# Substitutions in a nanobody designed against arsenate reductase

## The starting design

The starting design was a nanobody (VHH) of 117 residues, directed against an arsenate reductase from Methanocorpusculaceae. All structures and changes in binding described here were computed, not measured.

Target sequence: MPSILFLCTYNSVRSQIAEGVCRQLHPDWNINSAGVARGNISPYVVRCLEESGCDCSNMQAKHLTELPDQTYDVIIVLCENAWGARDHFPKTKKLLFHPIRSPEPWIGEDELSDYRRTRDELRQWMLDELSAVL

Starting nanobody: QVQLAESGGGLVQPGGSLRLSCSASGGTSNIYFMGWYRQAPGKQRELVASISTGSIVFTNYADSVKGRFTISRDNVEKRVYLEMNNLKPEDTAVYYCNAEDDYREYWGQGTQVTVSS

Predicted structure:
Amino acid sequence: MPSILFLCTYNSVRSQIAEGVCRQLHPDWNINSAGVARGNISPYVVRCLEESGCDCSNMQAKHLTELPDQTYDVIIVLCENAWGARDHFPKTKKLLFHPIRSPEPWIGEDELSDYRRTRDELRQWMLDELSAVL
Amino acid sequence: QVQLAESGGGLVQPGGSLRLSCSASGGTSNIYFMGWYRQAPGKQRELVASISTGSIVFTNYADSVKGRFTISRDNVEKRVYLEMNNLKPEDTAVYYCNAEDDYREYWGQGTQVTVSS
């Protein structure tokens, strides 16, 4: 059972989308997310994930120090700012830098369009690349 | 509603120095990272440097600027500085201030840096 940690700056947007998508693709894997600062869950992220069937009622933004003490198979870092804190990350077998642009609510046709783009791109990346990383 | 204001760009000879400044105003209480990106004509915008605004300082630099550029902060004023030394023609670009809160990124209008003899 793979253990995966997604990290971004605040655990508000990018790492929450990644966790949600990865859990849908691999519901039996040990999947978590955190930030190098503790933010608040974006309501756009919740709405975007609920569209794809997520039960998002227990989502929370977490600082990486709130995680259980464990070694991960892969830590995937989704932004440059979080990468700068890598000396403070939990132990991992593999550390992957996969920076992505944070979605914005006013890009695209409506306030969710850019969040859906991010969700769909991460889903495709996981389908194409994630197995090879493990 | 976060507004970013850059200053300090200009024309400089190779080997010269510039200091960029950026201030953030508006709803800035949730900004935990600020930094600089640059974009040269025909190229993608790239990170130059970023710095955390919390009690623990995290910095990140592009490989191309390590040892030449230094980012620093004034957390009381929500301001960051980029000291650019030993400037090269390939550093010529529009430099954008960037700030990140827990929901989105904010961008300044940009300041031109031109390194040319």
């Amino acid at each position: 059972m793979p253990s995966i940690l997604f990290l971004c700056t605040y655990n508000s947007v990018r790492s929450q989308i990644a966790e949600g998508v990865c859990r849908q693709l691999h519901p039996d894997w040990n999947i978590n997310s955190a930030g190098v600062a503790r933010g608040n869950i974006s309501p756009y992220v919740v709405r975007c994930l609920e569209e794809s069937g997520c039960d998002c009622s227990n989502m929370q933004a977490k600082h990486l120090t709130e995680l259980p003490d464990q070694t991960y198979d892969v830590i995937i870092v989704l932004c440059e700012n979080a990468w700068g804190a890598r000396d403070h990350f939990p132990k991992t077998k593999k550390l992957l830098f996969h920076p992505i642009r944070s979605p914005e609510p006013w890009i695209g046709e409506d306030e969710l369009s850019d969040y859906r783009r991010t969700r769909d791109e991460l889903r495709q990346w996981m389908l194409d690349e994630l197995s090879a990383v493990l | 509603q976060v507004q970013l204001a850059e200053s300090g760009g200009g024309l400089v000879q190779p080997g010269g120095s510039l200091r960029l400044s950026c201030s953030a105003s508006g709803g800035t209480s949730n900004i935990y990272f600020m930094g600089w990106y640059r974009q040269a004509p025909g190229k993608q915008r790239e990170l130059v440097a970023s710095i955390s605004t919390g009690s623990i300082v995290f910095t990140n630099y592009a490989d191309s600027v390590k040892g030449r550029f230094t980012i620093s902060r004034d957390n009381v004023e929500k301001r960051v500085y980029l000291e650019m030394n030993n400037l090269k023609p390939e550093d010529t670009a529009v430099y954008y201030c960037n700030a990140e809160d827990d929901y989105r990124e904010y961008w300044g209008q940009g300041t031109q840096v031109t390194v040319s003899s």

Residues are numbered sequentially along each chain, without an antibody numbering scheme.

The nanobody lay across several target loops and the neighbouring helices. In CDR1, Y32 rested against target Y10 and A37, and F33 against target T9, V36 and N81. In CDR3, E100 hydrogen-bonded to target T9, Y10 and N81 and formed a salt bridge with R14, while D102 and Y103 reached the loop around target N40. On the helical side, S50 and F58 of CDR2 joined framework residues L47 and N60 in covering the target's surface from E80 to H88.

## Trial 1: D101->W

The D101->W variant was predicted to bind less strongly than the running best, at this point the starting design. The CDR3 aspartate had only grazed target Y10, yet with tryptophan the binder could not be placed reliably. So slight a contact does not explain the loss, but the aspartate may have helped to shape its loop. D101 stayed.

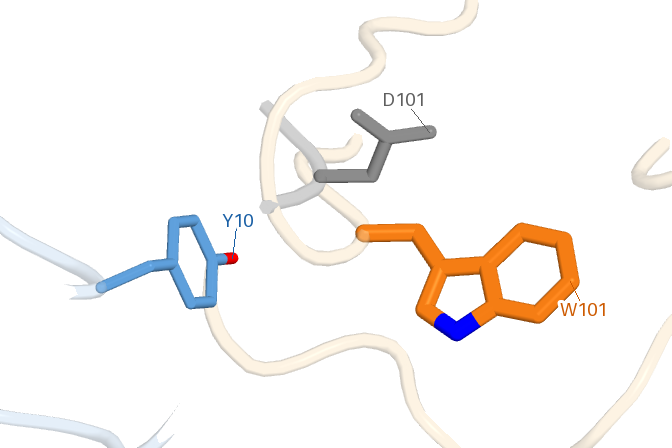
D101->W is shown beside target Y10, with the old side chain in gray, the new one in orange and the target in blue. Each close-up shows one of several predicted models, with close polar atoms joined by dashes; the text goes by what most predictions agree on, which may be fewer bonds.

## Trial 2: N30->L

For N30->L, the computed verdict was an equivalent binder. Asparagine at this CDR1 position had brushed target Y10, and leucine made a backbone hydrogen bond to it. Elsewhere, binder R104 settled against target W106. A backbone bond needs no particular side chain, which may be why the substitution mattered little. It was not kept.

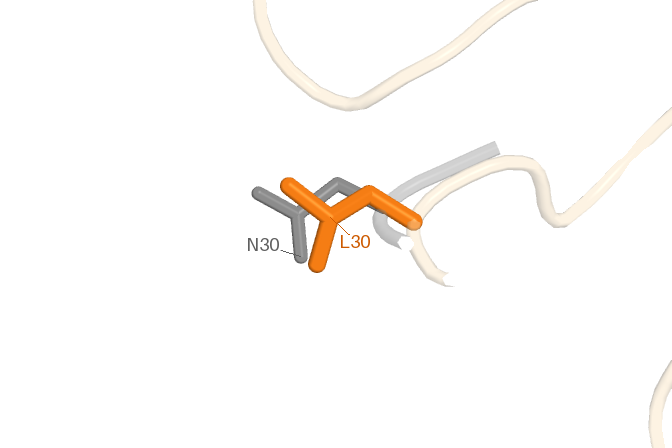
N30->L is shown with no target residue close enough to be drawn.

## Trial 3: E105->Q

Carrying E105->Q, the binder was expected to bind like the running best. The CDR3 glutamate had lain at the fringe of target S102 and E104, and glutamine sat just as loosely near target R14 and E104. The charge appeared to count for little here, and glutamate was retained.

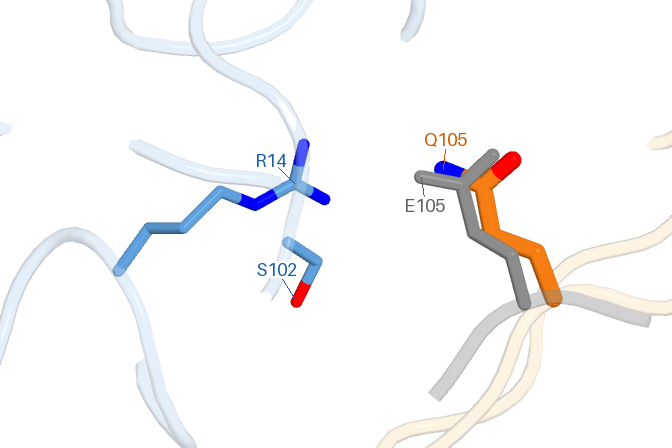
E105->Q is shown with target R14 and S102.

## Trial 4: F33->L

With F33->L, modelled binding was weaker than that of the running best. The CDR1 phenylalanine had fitted against target T9, V36 and N81, whereas the leucine variant had no dependable placement. Leucine is hydrophobic but smaller and branched, and probably could not replace the broad face of the ring. The substitution was dropped.

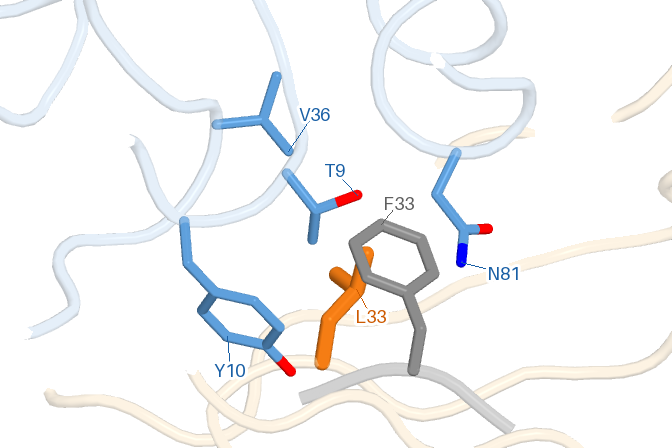
F33->L is shown among target T9, Y10, V36 and N81.

## Trial 5: S50->V

The prediction for S50->V was an impaired binder. The CDR2 serine had hydrogen-bonded to target N81, and with valine the position of the binder became uncertain. Valine lacks a hydroxyl and adds a branch close to the backbone, so either lost polarity or crowding could have been responsible. Serine remained.

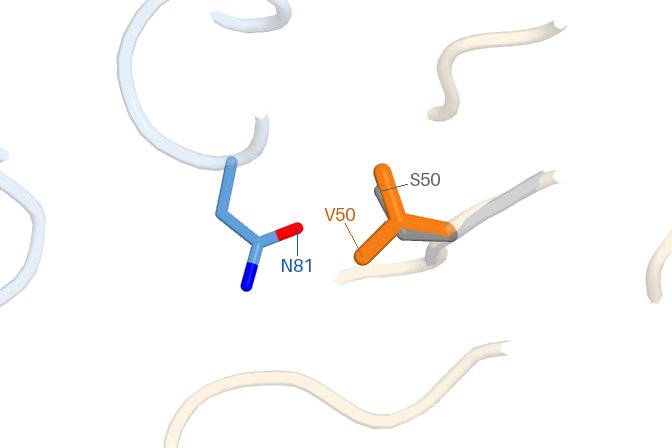
S50->V is shown near target N81, with the variant laid onto the earlier design's pose.

## Trial 6: Y32->K

Bearing Y32->K, the binder was predicted to bind far better than the running best. Like tyrosine before it, the CDR1 lysine made a backbone hydrogen bond to target Y10 and lay against Y10 and A37. The long aliphatic stem of lysine can supply nonpolar contact in place of a ring, but these unchanged contacts do not explain the gain. This variant became the running best.

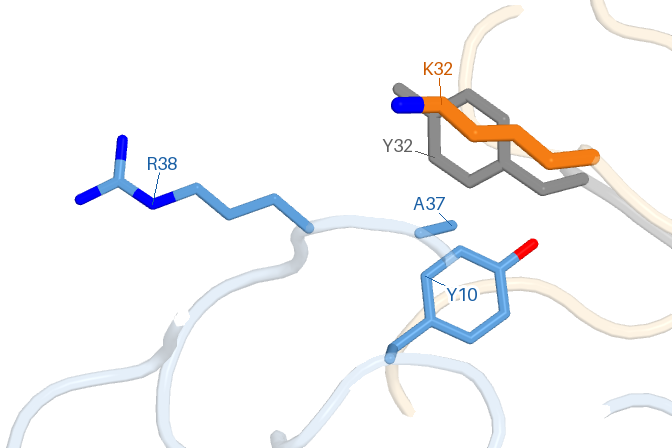
Y32->K is shown with target Y10, A37 and R38.

## Trial 7: F33->S

The F33->S variant was computed to bind far less strongly than the running best. Serine removed the ring that had met target T9, V36 and N81, and no trustworthy arrangement of the complex emerged. Together with the leucine result, this suggested that the site needed a large, flat, nonpolar group. F33 stayed.

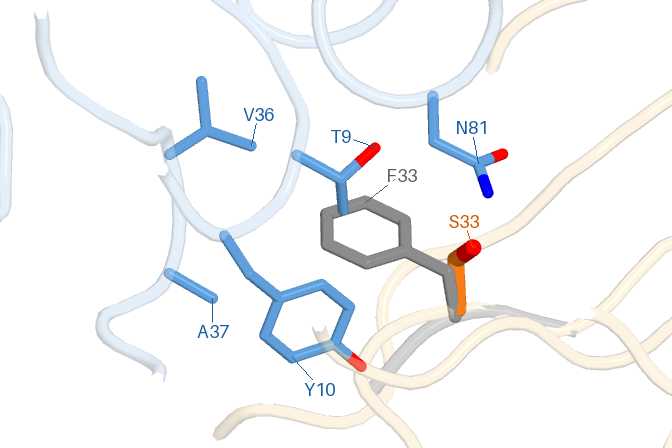
F33->S is shown with target T9, Y10, V36, A37 and N81, the variant being laid onto the earlier design's pose.

## Trial 8: D102->S

D102->S gave a binder of about equal predicted strength. The CDR3 aspartate had touched target Y10 and G39, hydrogen-bonded to both the side chain and backbone of N40, and bonded through its own backbone to S12. Serine kept only the Y10 and S12 interactions, and binder K32 lost contact with target A37. The bonds to N40 were apparently worth little, perhaps because water could satisfy the same groups. The substitution was not adopted.

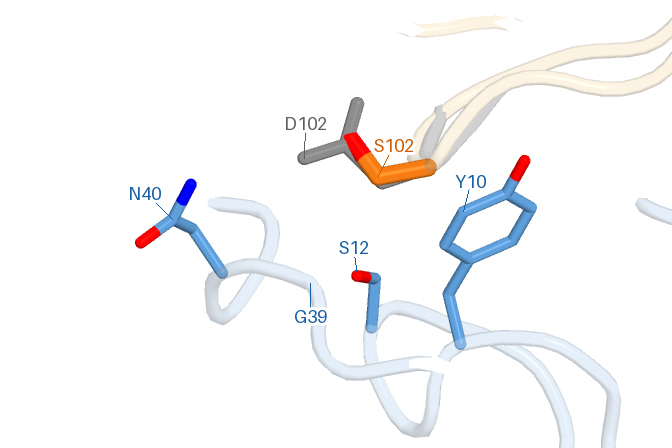
D102->S is shown with target Y10, S12, G39 and N40.

## Trial 9: D101->K

Carrying D101->K, the binder was expected to bind far worse than the running best. The aspartate had again made only glancing contact with target Y10, and the lysine variant could not be positioned with confidence. Both lysine and tryptophan added bulk and removed a negative charge. Either change might have disturbed CDR3 beside E100, though the contacts did not reveal the cause. D101 was retained.

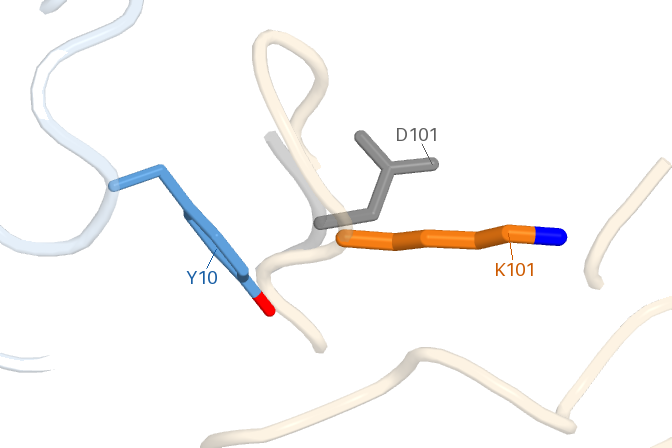
D101->K is shown beside target Y10.

## Trial 10: D102->Y

With D102->Y, predicted binding was stronger than that of the running best. Tyrosine gave up the aspartate's hydrogen bonds to target N40, but kept the backbone bond to S12 and lay against Y10, G39 and N40. Since serine had lost the same bonds without benefit, the gain probably came from the ring covering this loop, where glycine leaves the backbone accessible. The new running best carried K32 and Y102.

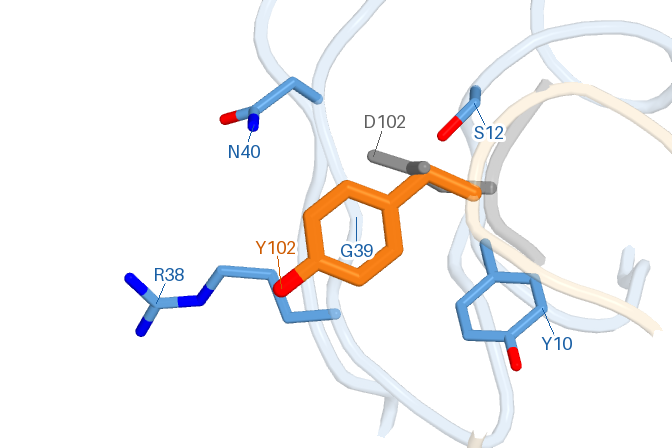
D102->Y is shown with target Y10, S12, R38, G39 and N40.

## Trial 11: R104->Y

The modelled verdict on R104->Y was an equivalent binder. The CDR3 arginine had only skimmed target W106. Tyrosine nestled against target P103, E104, P105 and Y115 and hydrogen-bonded to the backbone of E111.

Elsewhere, binder Q1 met target W106, binder F33 met target Y10, and the backbone of binder Y103 bonded to target Y115, while binder N30 lost a backbone bond to target Y10. The wider footprint brought no clear predicted benefit, for reasons the contacts left open, and arginine stayed.

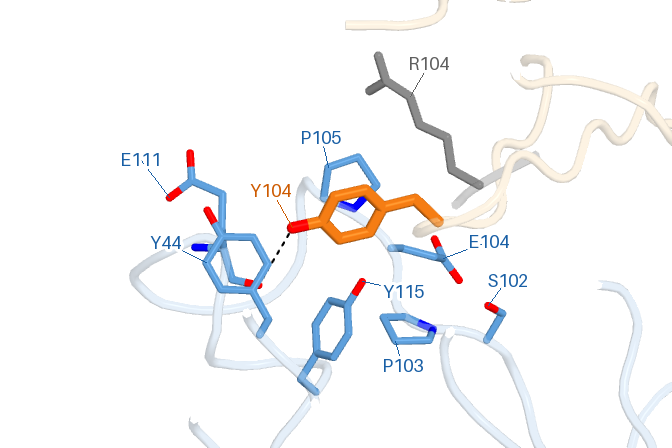
R104->Y is shown with target Y44, S102, P103, E104, P105, E111 and Y115.

## Trial 12: S52->I

Bearing S52->I, the binder was computed to bind far better than the running best. The CDR2 serine had made no consistent contact with the target. Isoleucine reached target V36 and A37, and burial of this small hydrophobic patch plausibly drove the gain.

Its neighbours also adjusted. Binder K32 gained a hydrogen bond to the backbone of target R38, and binder F33 left target V36 for side-chain contact and a backbone bond with Y10. Binder N30 lost its backbone bond to target Y10, and binder S50 its bond to target N81. That last loss suggested that crowding may have mattered in the earlier valine variant. I52 joined K32 and Y102 in the running best.

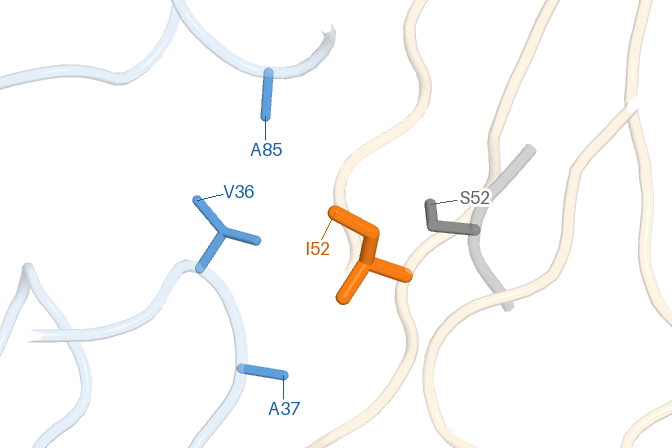
S52->I is shown with target V36, A37 and A85.

## Trial 13: Y103->F

The Y103->F variant was predicted to bind about as strongly as the running best. The CDR3 tyrosine had rested on target S12 and S42 and hydrogen-bonded to the backbone of N40. Phenylalanine preserved the ring contacts without that bond, so the hydroxyl seemed dispensable. The substitution was not carried forward.

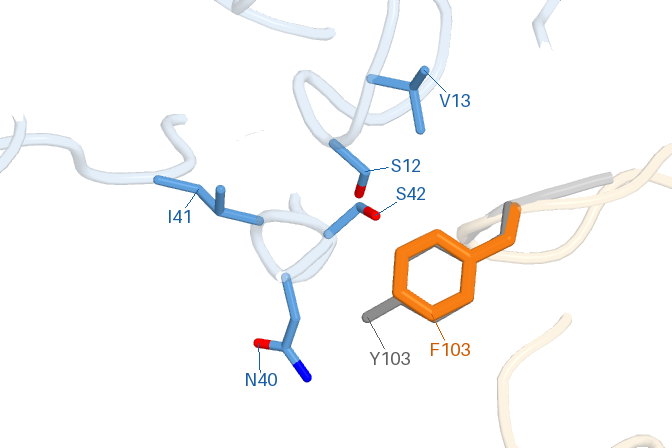
Y103->F is shown with target S12, V13, N40, I41 and S42.

## Trial 14: I56->V

For I56->V, the calculation indicated an essentially unchanged binder. The CDR2 isoleucine had leaned on target T65, whereas the shorter valine only grazed H63 and T65. The closer contact probably contributed little, and isoleucine was left in place.

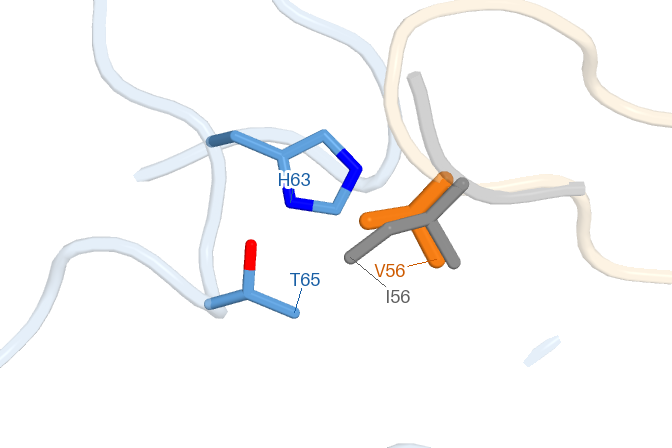
I56->V is shown with target H63 and T65.

## Trial 15: F33->M

Carrying F33->M, the binder was expected to bind worse than the running best. Methionine preserved contact with target T9 and N81 and the backbone bond to Y10, but lost the ring's contact with Y10. In the framework, binder L47 gave up its contact and backbone bond with target E80 and met G84, while binder R45 formed a salt bridge with E80. As with leucine, a nonaromatic hydrophobic side chain seemed a poor replacement for the ring. F33 was retained.

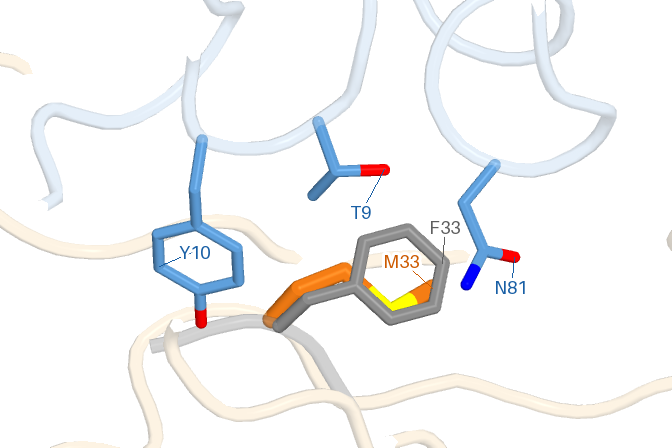
F33->M is shown with target T9, Y10 and N81.

## The final design

The best design overall arose in trial 12 and combined Y32->K, D102->Y and S52->I. It was predicted to bind far better than the starting design, with a confidently modelled interface.

Final nanobody: QVQLAESGGGLVQPGGSLRLSCSASGGTSNIKFMGWYRQAPGKQRELVASIITGSIVFTNYADSVKGRFTISRDNVEKRVYLEMNNLKPEDTAVYYCNAEDYYREYWGQGTQVTVSS

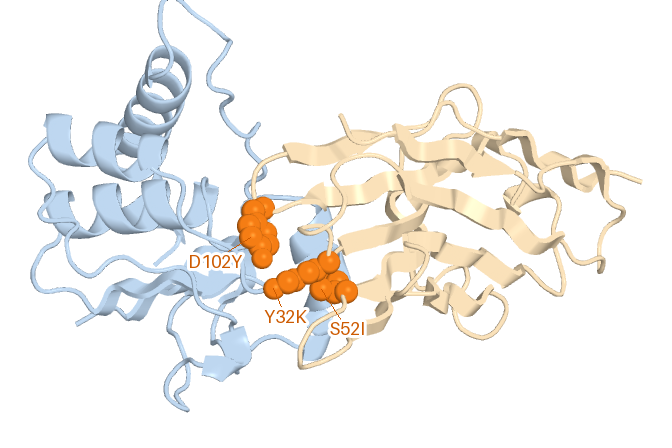
The final complex is shown with the target in pale blue, the binder in pale orange and the side chains that differ from the start as orange spheres.

## What the target wants from a binder

The predictions favored close coverage of the target loops around Y10 and from V36 to N40. On the binder, this meant phenylalanine at 33 against target T9, Y10 and N81, hydrophobic isoleucine at 52 against V36 and A37, and an aromatic tyrosine at 102 over Y10, G39 and N40. Lysine was strongly preferred to tyrosine at binder position 32, although the reason remained unclear.

Binder E100 supplied a polar anchor to target T9, R14 and N81, and binder Y37, L47, F58, N60 and K66 met the helical surface from E80 to H88. These residues were never varied, so their importance was inferred from contacts alone.

The predictions argued against replacing the ring at binder position 33, putting valine at 50, or exchanging D101 for a large or positive residue. The substitutions tried at 30, 56, 103, 104 and 105 made little difference, even when they added contacts. Covering nonpolar target surface beside the existing interface was favored over simply widening the footprint.